# Shaping a nanobody against a LysR-family protein

The target is a regulatory helix-turn-helix protein of the LysR family from an unclassified Paenibacillus, possibly just one domain of it.

Target sequence: MEHRLLEYFLAVCEELHFTKAAEKLGISQPTLSQQIRLLENRVGSPLFQRIGKKVYVTEAGEILLKHSRNMFHELDQAQAAINEIQGMQRGRLRIGFCSG

Starting nanobody: QVQLQESGGGSVQAGGSLRLSCVASGSISGIDDADWYRQAPGKQRELVAGIDEDDSTNYGDFVKGRFTISRDNAKNTVYLQMDSLKPEDTAVYYCAAVFPSEDGIGVIYWGHGTQVTVSS

Structure prediction before any mutation:
Amino acid sequence: MEHRLLEYFLAVCEELHFTKAAEKLGISQPTLSQQIRLLENRVGSPLFQRIGKKVYVTEAGEILLKHSRNMFHELDQAQAAINEIQGMQRGRLRIGFCSG
Amino acid sequence: QVQLQESGGGSVQAGGSLRLSCVASGSISGIDDADWYRQAPGKQRELVAGIDEDDSTNYGDFVKGRFTISRDNAKNTVYLQMDSLKPEDTAVYYCAAVFPSEDGIGVIYWGHGTQVTVSS
Repeated sequence: MEHRLLEYFLAVCEELHFTKAAEKLGISQPTLSQQIRLLENRVGSPLFQRIGKKVYVTEAGEILLKHSRNMFHELDQAQAAINEIQGMQRGRLRIGFCSG
Repeated sequence: QVQLQESGGGSVQAGGSLRLSCVASGSISGIDDADWYRQAPGKQRELVAGIDEDDSTNYGDFVKGRFTISRDNAKNTVYLQMDSLKPEDTAVYYCAAVFPSEDGIGVIYWGHGTQVTVSS
């Protein structure tokens, strides 16, 4: 499952409005709609449902939302840990870490 | 783990009345929006009535003032009062309700449906 499709999905969940989400993402609304449809086909279930004038997240969408947020959180934590190693390595090299 | 259960369906004569109830159970913090839908054999599901979090209501054109949607959030229940029933109202009636998730995102859930049959 592509990382970008999940980013688009999260943006729609946040805005619950396809045009507003597309604007925030810097892409066209038809492009966003097509990408969400692709994601829905890949998971095998609708993730959003239009009721009247409003867009809602389905039960499948809620499941994907929870797991997608956990995944991005883990990626953020990994990046933060890598940044701390780089900061420590940079500090060691300046203070006397002689690797040659 | 939100579950919706419809009740109050059954058979009535044309001109009669029924009151449908939709009770929500599970980890619930209140109902944001709720709708009643119906589906007759061979037809697509259609909106009967909706009520939003501000108690604003809307109805399908075919209702023509005969039905009234309401709710009691203290009981996590949505009602559909159906008066002046016609044979054309025969269908399975479904409750759909929106609840906020932990993150405040509205998630829609569906009940299993209750049969309404109106005889001539």

The starting design, a 120-residue VHH, has no reliably modelled position on the target. Every structure and binding effect here comes from computation, not experiment. Residues are numbered sequentially along each chain, without an antibody numbering scheme. Replacements are always in the binder, and each mutant is built from and compared with the template, the best design so far.

## CDR3 and its neighbouring loops

What happens with I105V and Y109R, both in CDR3?

Prediction: Computed binding goes up sharply, and this mutant becomes the template. A defined complex emerges, with V105 against the target's V57 and L65, and R109 in a salt bridge with its E62. Both pairings make chemical sense, but neither replacement can be credited alone.

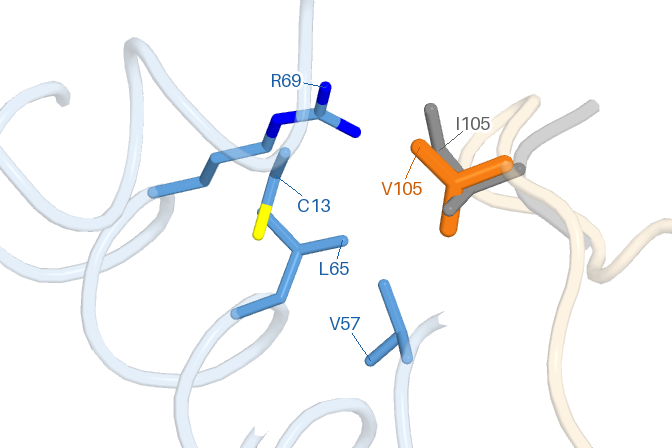
I105V near target C13, V57, L65 and R69, with the old side chain gray, the new one orange and target residues blue. In every panel, a dashed line is a polar contact in that particular model; the discussion ignores those that don't recur across predictions.

How about D33S in CDR1 with S56T in CDR2?

Prediction: Computed binding goes down steeply, and the placement becomes uncertain. In the template, D33 lies against target Y56 and hydrogen-bonds to it, while binder S56 only grazes target K53. Losing the aspartate is the likelier cause, though it is not tested separately.

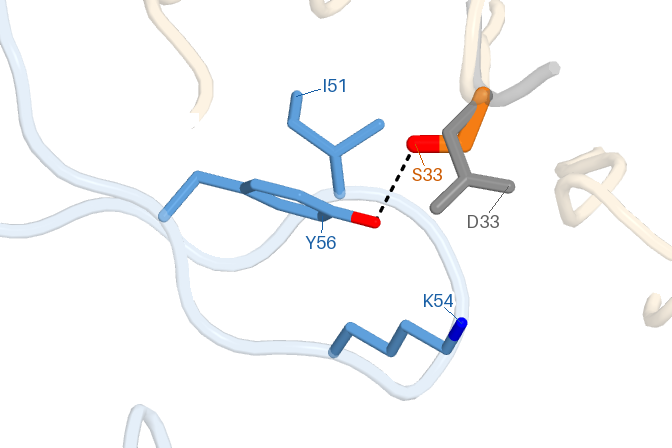
D33S beside target I51, K54 and Y56.

What do A96M and D103Y do in CDR3?

Prediction: Down goes computed binding, by a wide margin, with no dependable pose left. A96 sits at the edge of target I51, while D103 touches target L65 and holds R69 by a salt bridge and a backbone hydrogen bond. Either larger side chain might crowd the interface.

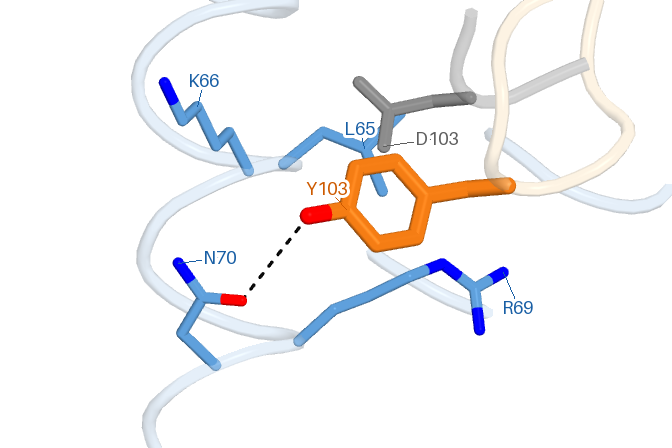
D103Y with target L65, K66, R69 and N70.

Where do A34E in CDR1 and R109Q in CDR3 lead?

Prediction: Computed binding goes far down, and the model cannot settle the complex. Glutamine cannot reproduce R109's salt bridge to target E62, and glutamate puts a charge where A34 brushes the target's hydrophobic I51. Either could be responsible.

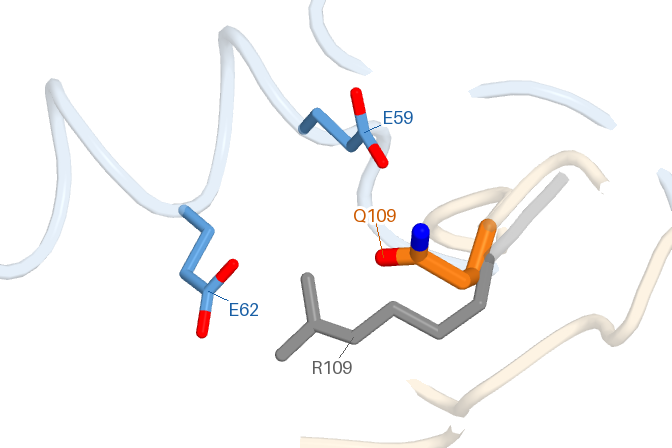
R109Q, laid onto the earlier design's pose, near target E59 and E62.

And A34S in CDR1 with D103L in CDR3?

Prediction: Computed binding goes up, and both replacements enter the template. S34, like alanine, only skims target I51. L103 gives up the salt bridge to target R69 but keeps the backbone hydrogen bond and rests against E62, L65 and K66. Leucine plausibly suits this helix because even charged side chains offer hydrocarbon stems, though S34 may contribute too.

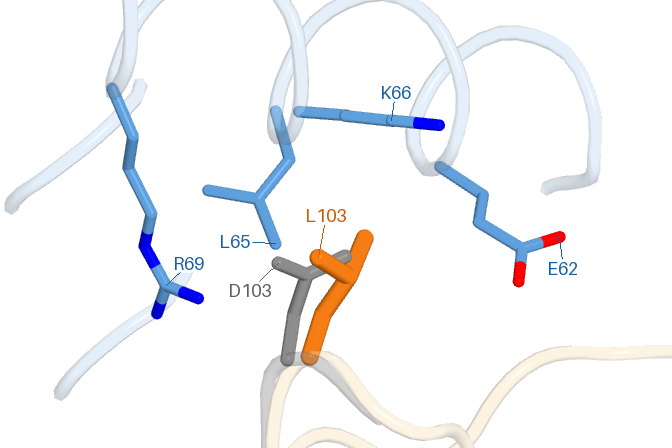
D103L among target E62, L65, K66 and R69.

## The target's strands and nearby glutamates

What follows from D32W in CDR1 and R109K in CDR3?

Prediction: A large step down in computed binding. D32 lightly touches target Y56, whereas W32 finds no lasting partner. R109 by now bridges both target E59 and E62, but lysine keeps only E59. Binder D33 gains a salt bridge to K54, yet contacts with the target's I51, G52 and V57 are lost, suggesting a wider shift.

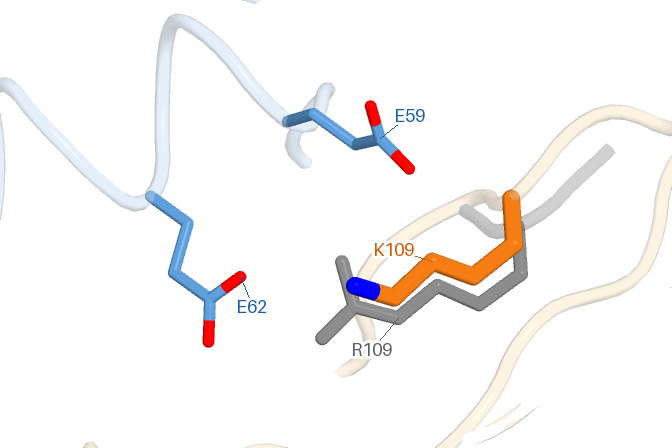
R109K facing target E59 and E62.

How does the design take D33K in CDR1 with I108L in CDR3?

Prediction: Computed binding goes down heavily. K33 loses the hydrogen bond to target Y56 and hardly reaches it. L108 keeps the backbone bond to target V57 and contact with Q49 and I51, but no longer nestles against Y56 and V57. Binder D35 and V98 also release I51, and new contacts with Q49 and E59 apparently cannot compensate.

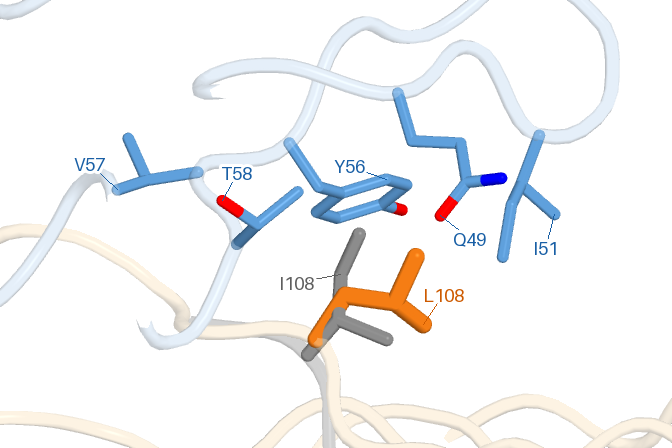
I108L beside target Q49, I51, Y56, V57 and T58.

What about D33Y in CDR1 and S56Q in CDR2?

Prediction: Computed binding again goes far down, without a trustworthy pose. Binder S56 offers little contact to lose, but D33 engages target Y56. Serine, lysine and tyrosine at 33 all accompany large losses, which suggests a preference for aspartate, although each comes with another replacement.

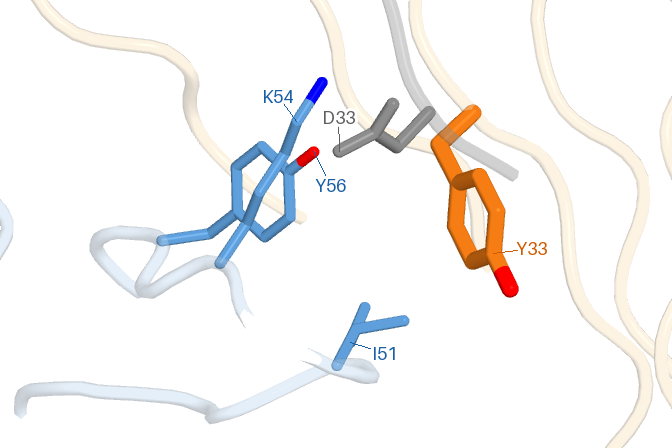
D33Y near target I51, K54 and Y56.

What does I108T do alone in CDR3?

Prediction: It sends computed binding sharply down, and the docking becomes unreliable. I108 fits among target Q49, I51, Y56 and V57 while bonding backbone to backbone with V57. Threonine keeps the branched shape, but its hydroxyl probably suits this largely hydrophobic patch poorly.

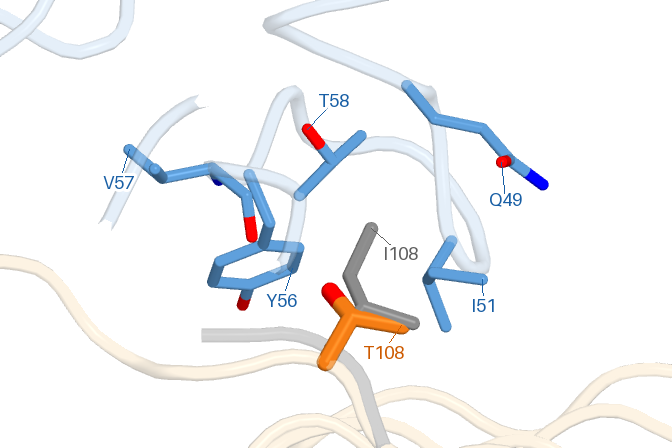
I108T, laid onto the earlier design's pose, with target Q49, I51, Y56, V57 and T58.

What comes of D35E, one carbon longer, in CDR1?

Prediction: Computed binding goes up, so E35 joins the template. Both acids touch target I51 and hydrogen-bond to the backbone of G52. Elsewhere, binder S101 gains a hydrogen bond to E62 and V107 reaches E59, while I108 loses its packing with V57. The extra length may let the nanobody sit more comfortably.

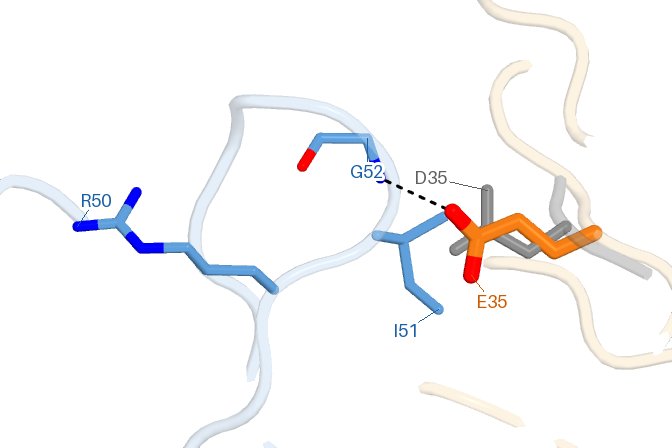
D35E next to target R50, I51 and G52.

## CDR3 between strand and helix

And one more carbon in CDR3, with V107I?

Prediction: Here computed binding goes down markedly. V107 lies against target E59 and E62, while isoleucine trades E59 for V57. Binder S101 loses its bond to E62, despite new contacts elsewhere with Q49, K54 and V57. The larger side chain may nudge the loop away from its best fit.

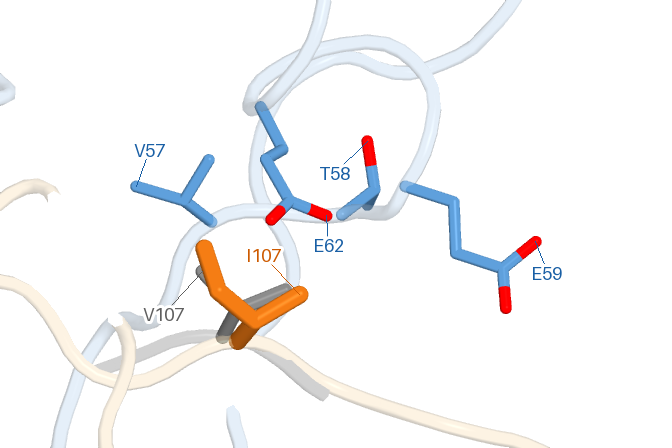
V107I among target V57, T58, E59 and E62.

What if V107I comes with R109K?

Prediction: Computed binding goes well down from the template. I107 again swaps target E59 for V57, and S101 again loses its bond to E62. K109 keeps both of arginine's salt bridges this time. Since V107I alone causes a large drop, this mutant says little about lysine.

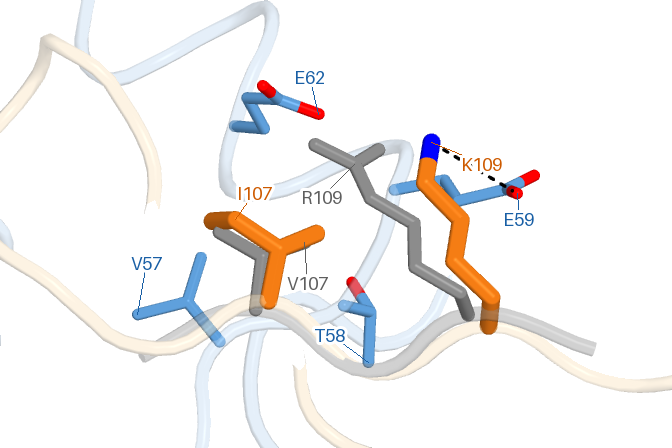
V107I and R109K with target V57, T58, E59 and E62.

How do L103Y and V105L fare in CDR3?

Prediction: Computed binding goes down a long way, and no clear arrangement survives. L103 and V105 both lean on target L65, from the helix and V57 sides respectively. Enlarging both may overfill that space, though their effects cannot be separated.

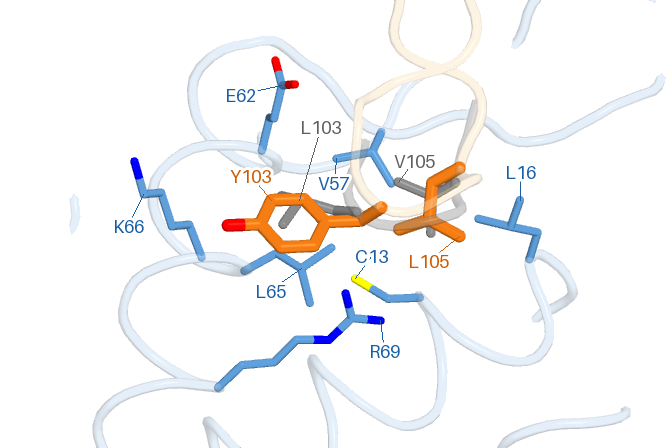
L103Y and V105L near target C13, L16, V57, E62, L65, K66 and R69.

What happens when G106Q adds a side chain to CDR3?

Prediction: Computed binding goes down drastically, leaving the pose in doubt. G106 makes a backbone-to-backbone hydrogen bond with target V57. Such a close approach may need glycine's small size or its unusual backbone freedom.

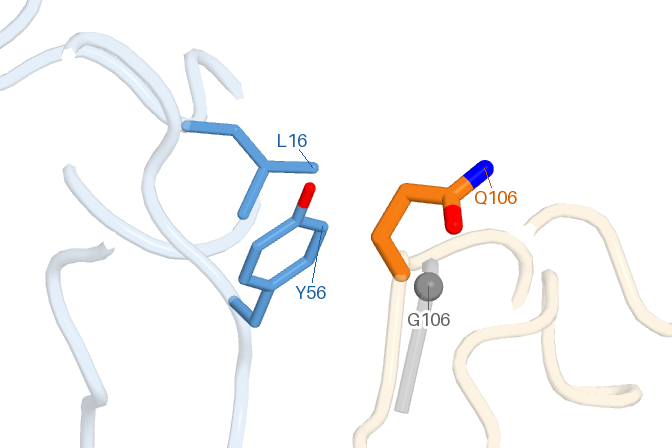
G106Q near target L16 and Y56.

## The strand-facing loops and the helix contact

What is the effect of I28D in CDR1 with I108V in CDR3?

Prediction: Computed binding goes up, and the template takes both. Neither residue at 28 has a persistent target contact. V108 retains target Q49, I51 and the backbone bond to V57, but lets go of Y56, so the contacts do not explain the gain. Valine is about threonine's size, which points to polarity as the trouble with I108T.

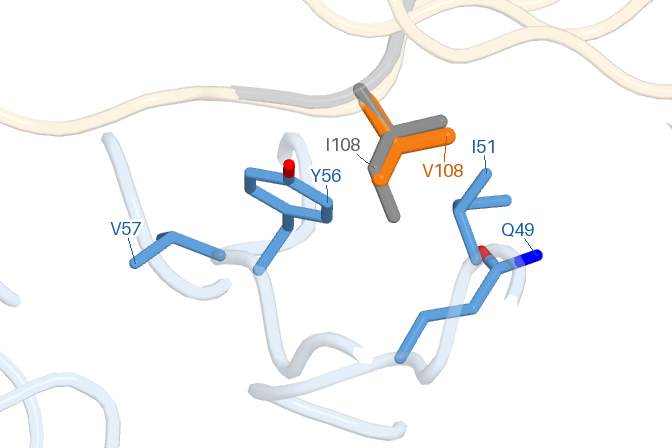
I108V beside target Q49, I51, Y56 and V57.

What does trimming CDR3 with V105G bring?

Prediction: Computed binding goes down greatly. Valine touches target V57 and L65, whereas glycine holds neither, and binder D33 also stops resting against Y56. An emptied hydrophobic contact and a floppier loop are both plausible causes.

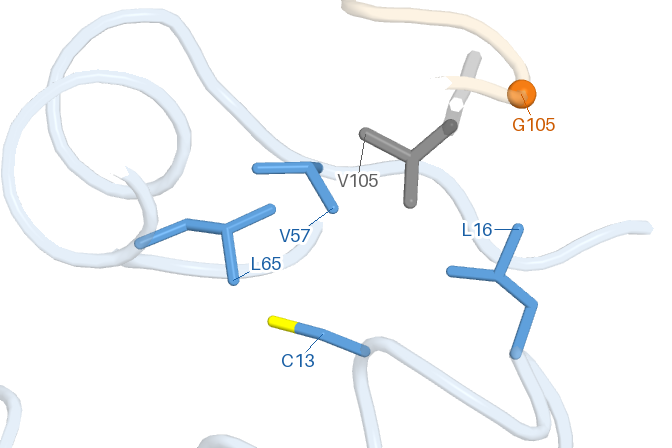
V105G with target C13, L16, V57 and L65.

What if E35D restores the original residue in CDR1?

Prediction: Computed binding goes down. Aspartate keeps the contacts with target I51 and G52, and binder Y37 even gains a hydrogen bond to the R50 backbone. The contacts alone do not account for it, but replacements in both directions favor glutamate.

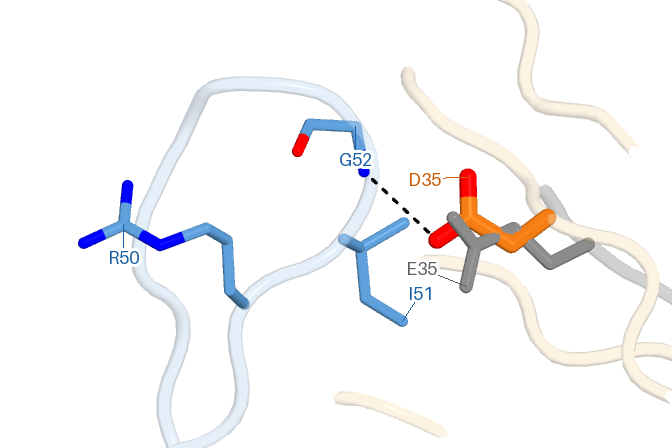
E35D next to target R50, I51 and G52.

How do L103A and V107M play out in CDR3?

Prediction: Computed binding goes down severely, with no convincing placement. Alanine likely cannot cover target E62, L65 and K66 as leucine does. Methionine may fit badly where V107 now meets V57, E59 and E62. Either could explain the loss.

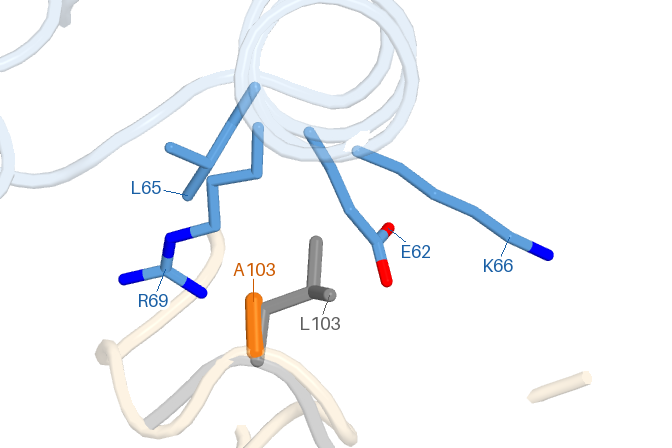
L103A facing target E62, L65, K66 and R69.

## What this target wants

The best design carries I28D, A34S, D35E, D103L, I105V, I108V and Y109R. Its interface is confidently modelled, and its computed binding is far above that of the start.

Final sequence: QVQLQESGGGSVQAGGSLRLSCVASGSDSGIDDSEWYRQAPGKQRELVAGIDEDDSTNYGDFVKGRFTISRDNAKNTVYLQMDSLKPEDTAVYYCAAVFPSELGVGVVRWGHGTQVTVSS

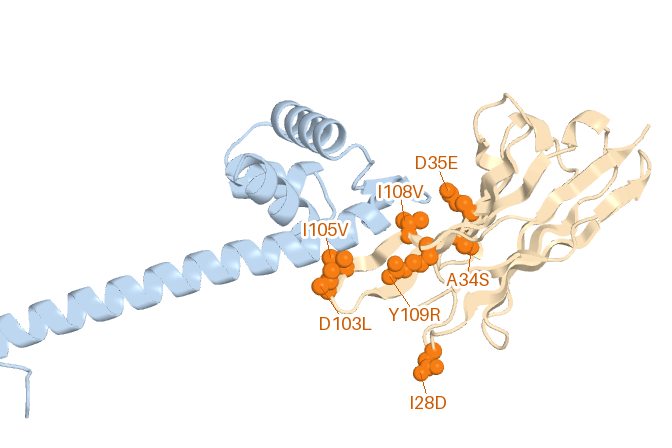
The whole final complex, with the target pale blue, the binder pale orange and side chains that differ from the start as orange spheres.

The predictions favor a CDR3 that pairs with the target's strand through backbone bonds from G106 and V108 to V57. Around those bonds they favor modest hydrophobic side chains: leucine at 103 against the helix, and valines at 105, 107 and 108. Binder V98 adds contact with target I51 and Y56.

Polar contacts complete the modelled interface. Binder R109 bridges target E59 and E62, S101 bonds to E62, D33 to Y56 and E35 to the G52 backbone, while E53 pairs with K54.

Single replacements argue against glycine at 105, glutamine at 106, isoleucine at 107, threonine at 108 and the shorter acid at 35. Paired ones caution, less firmly, against replacing D33 or R109 and against tyrosine or alanine at 103. Overall, the predictions favor a close fit, in which even one carbon can matter.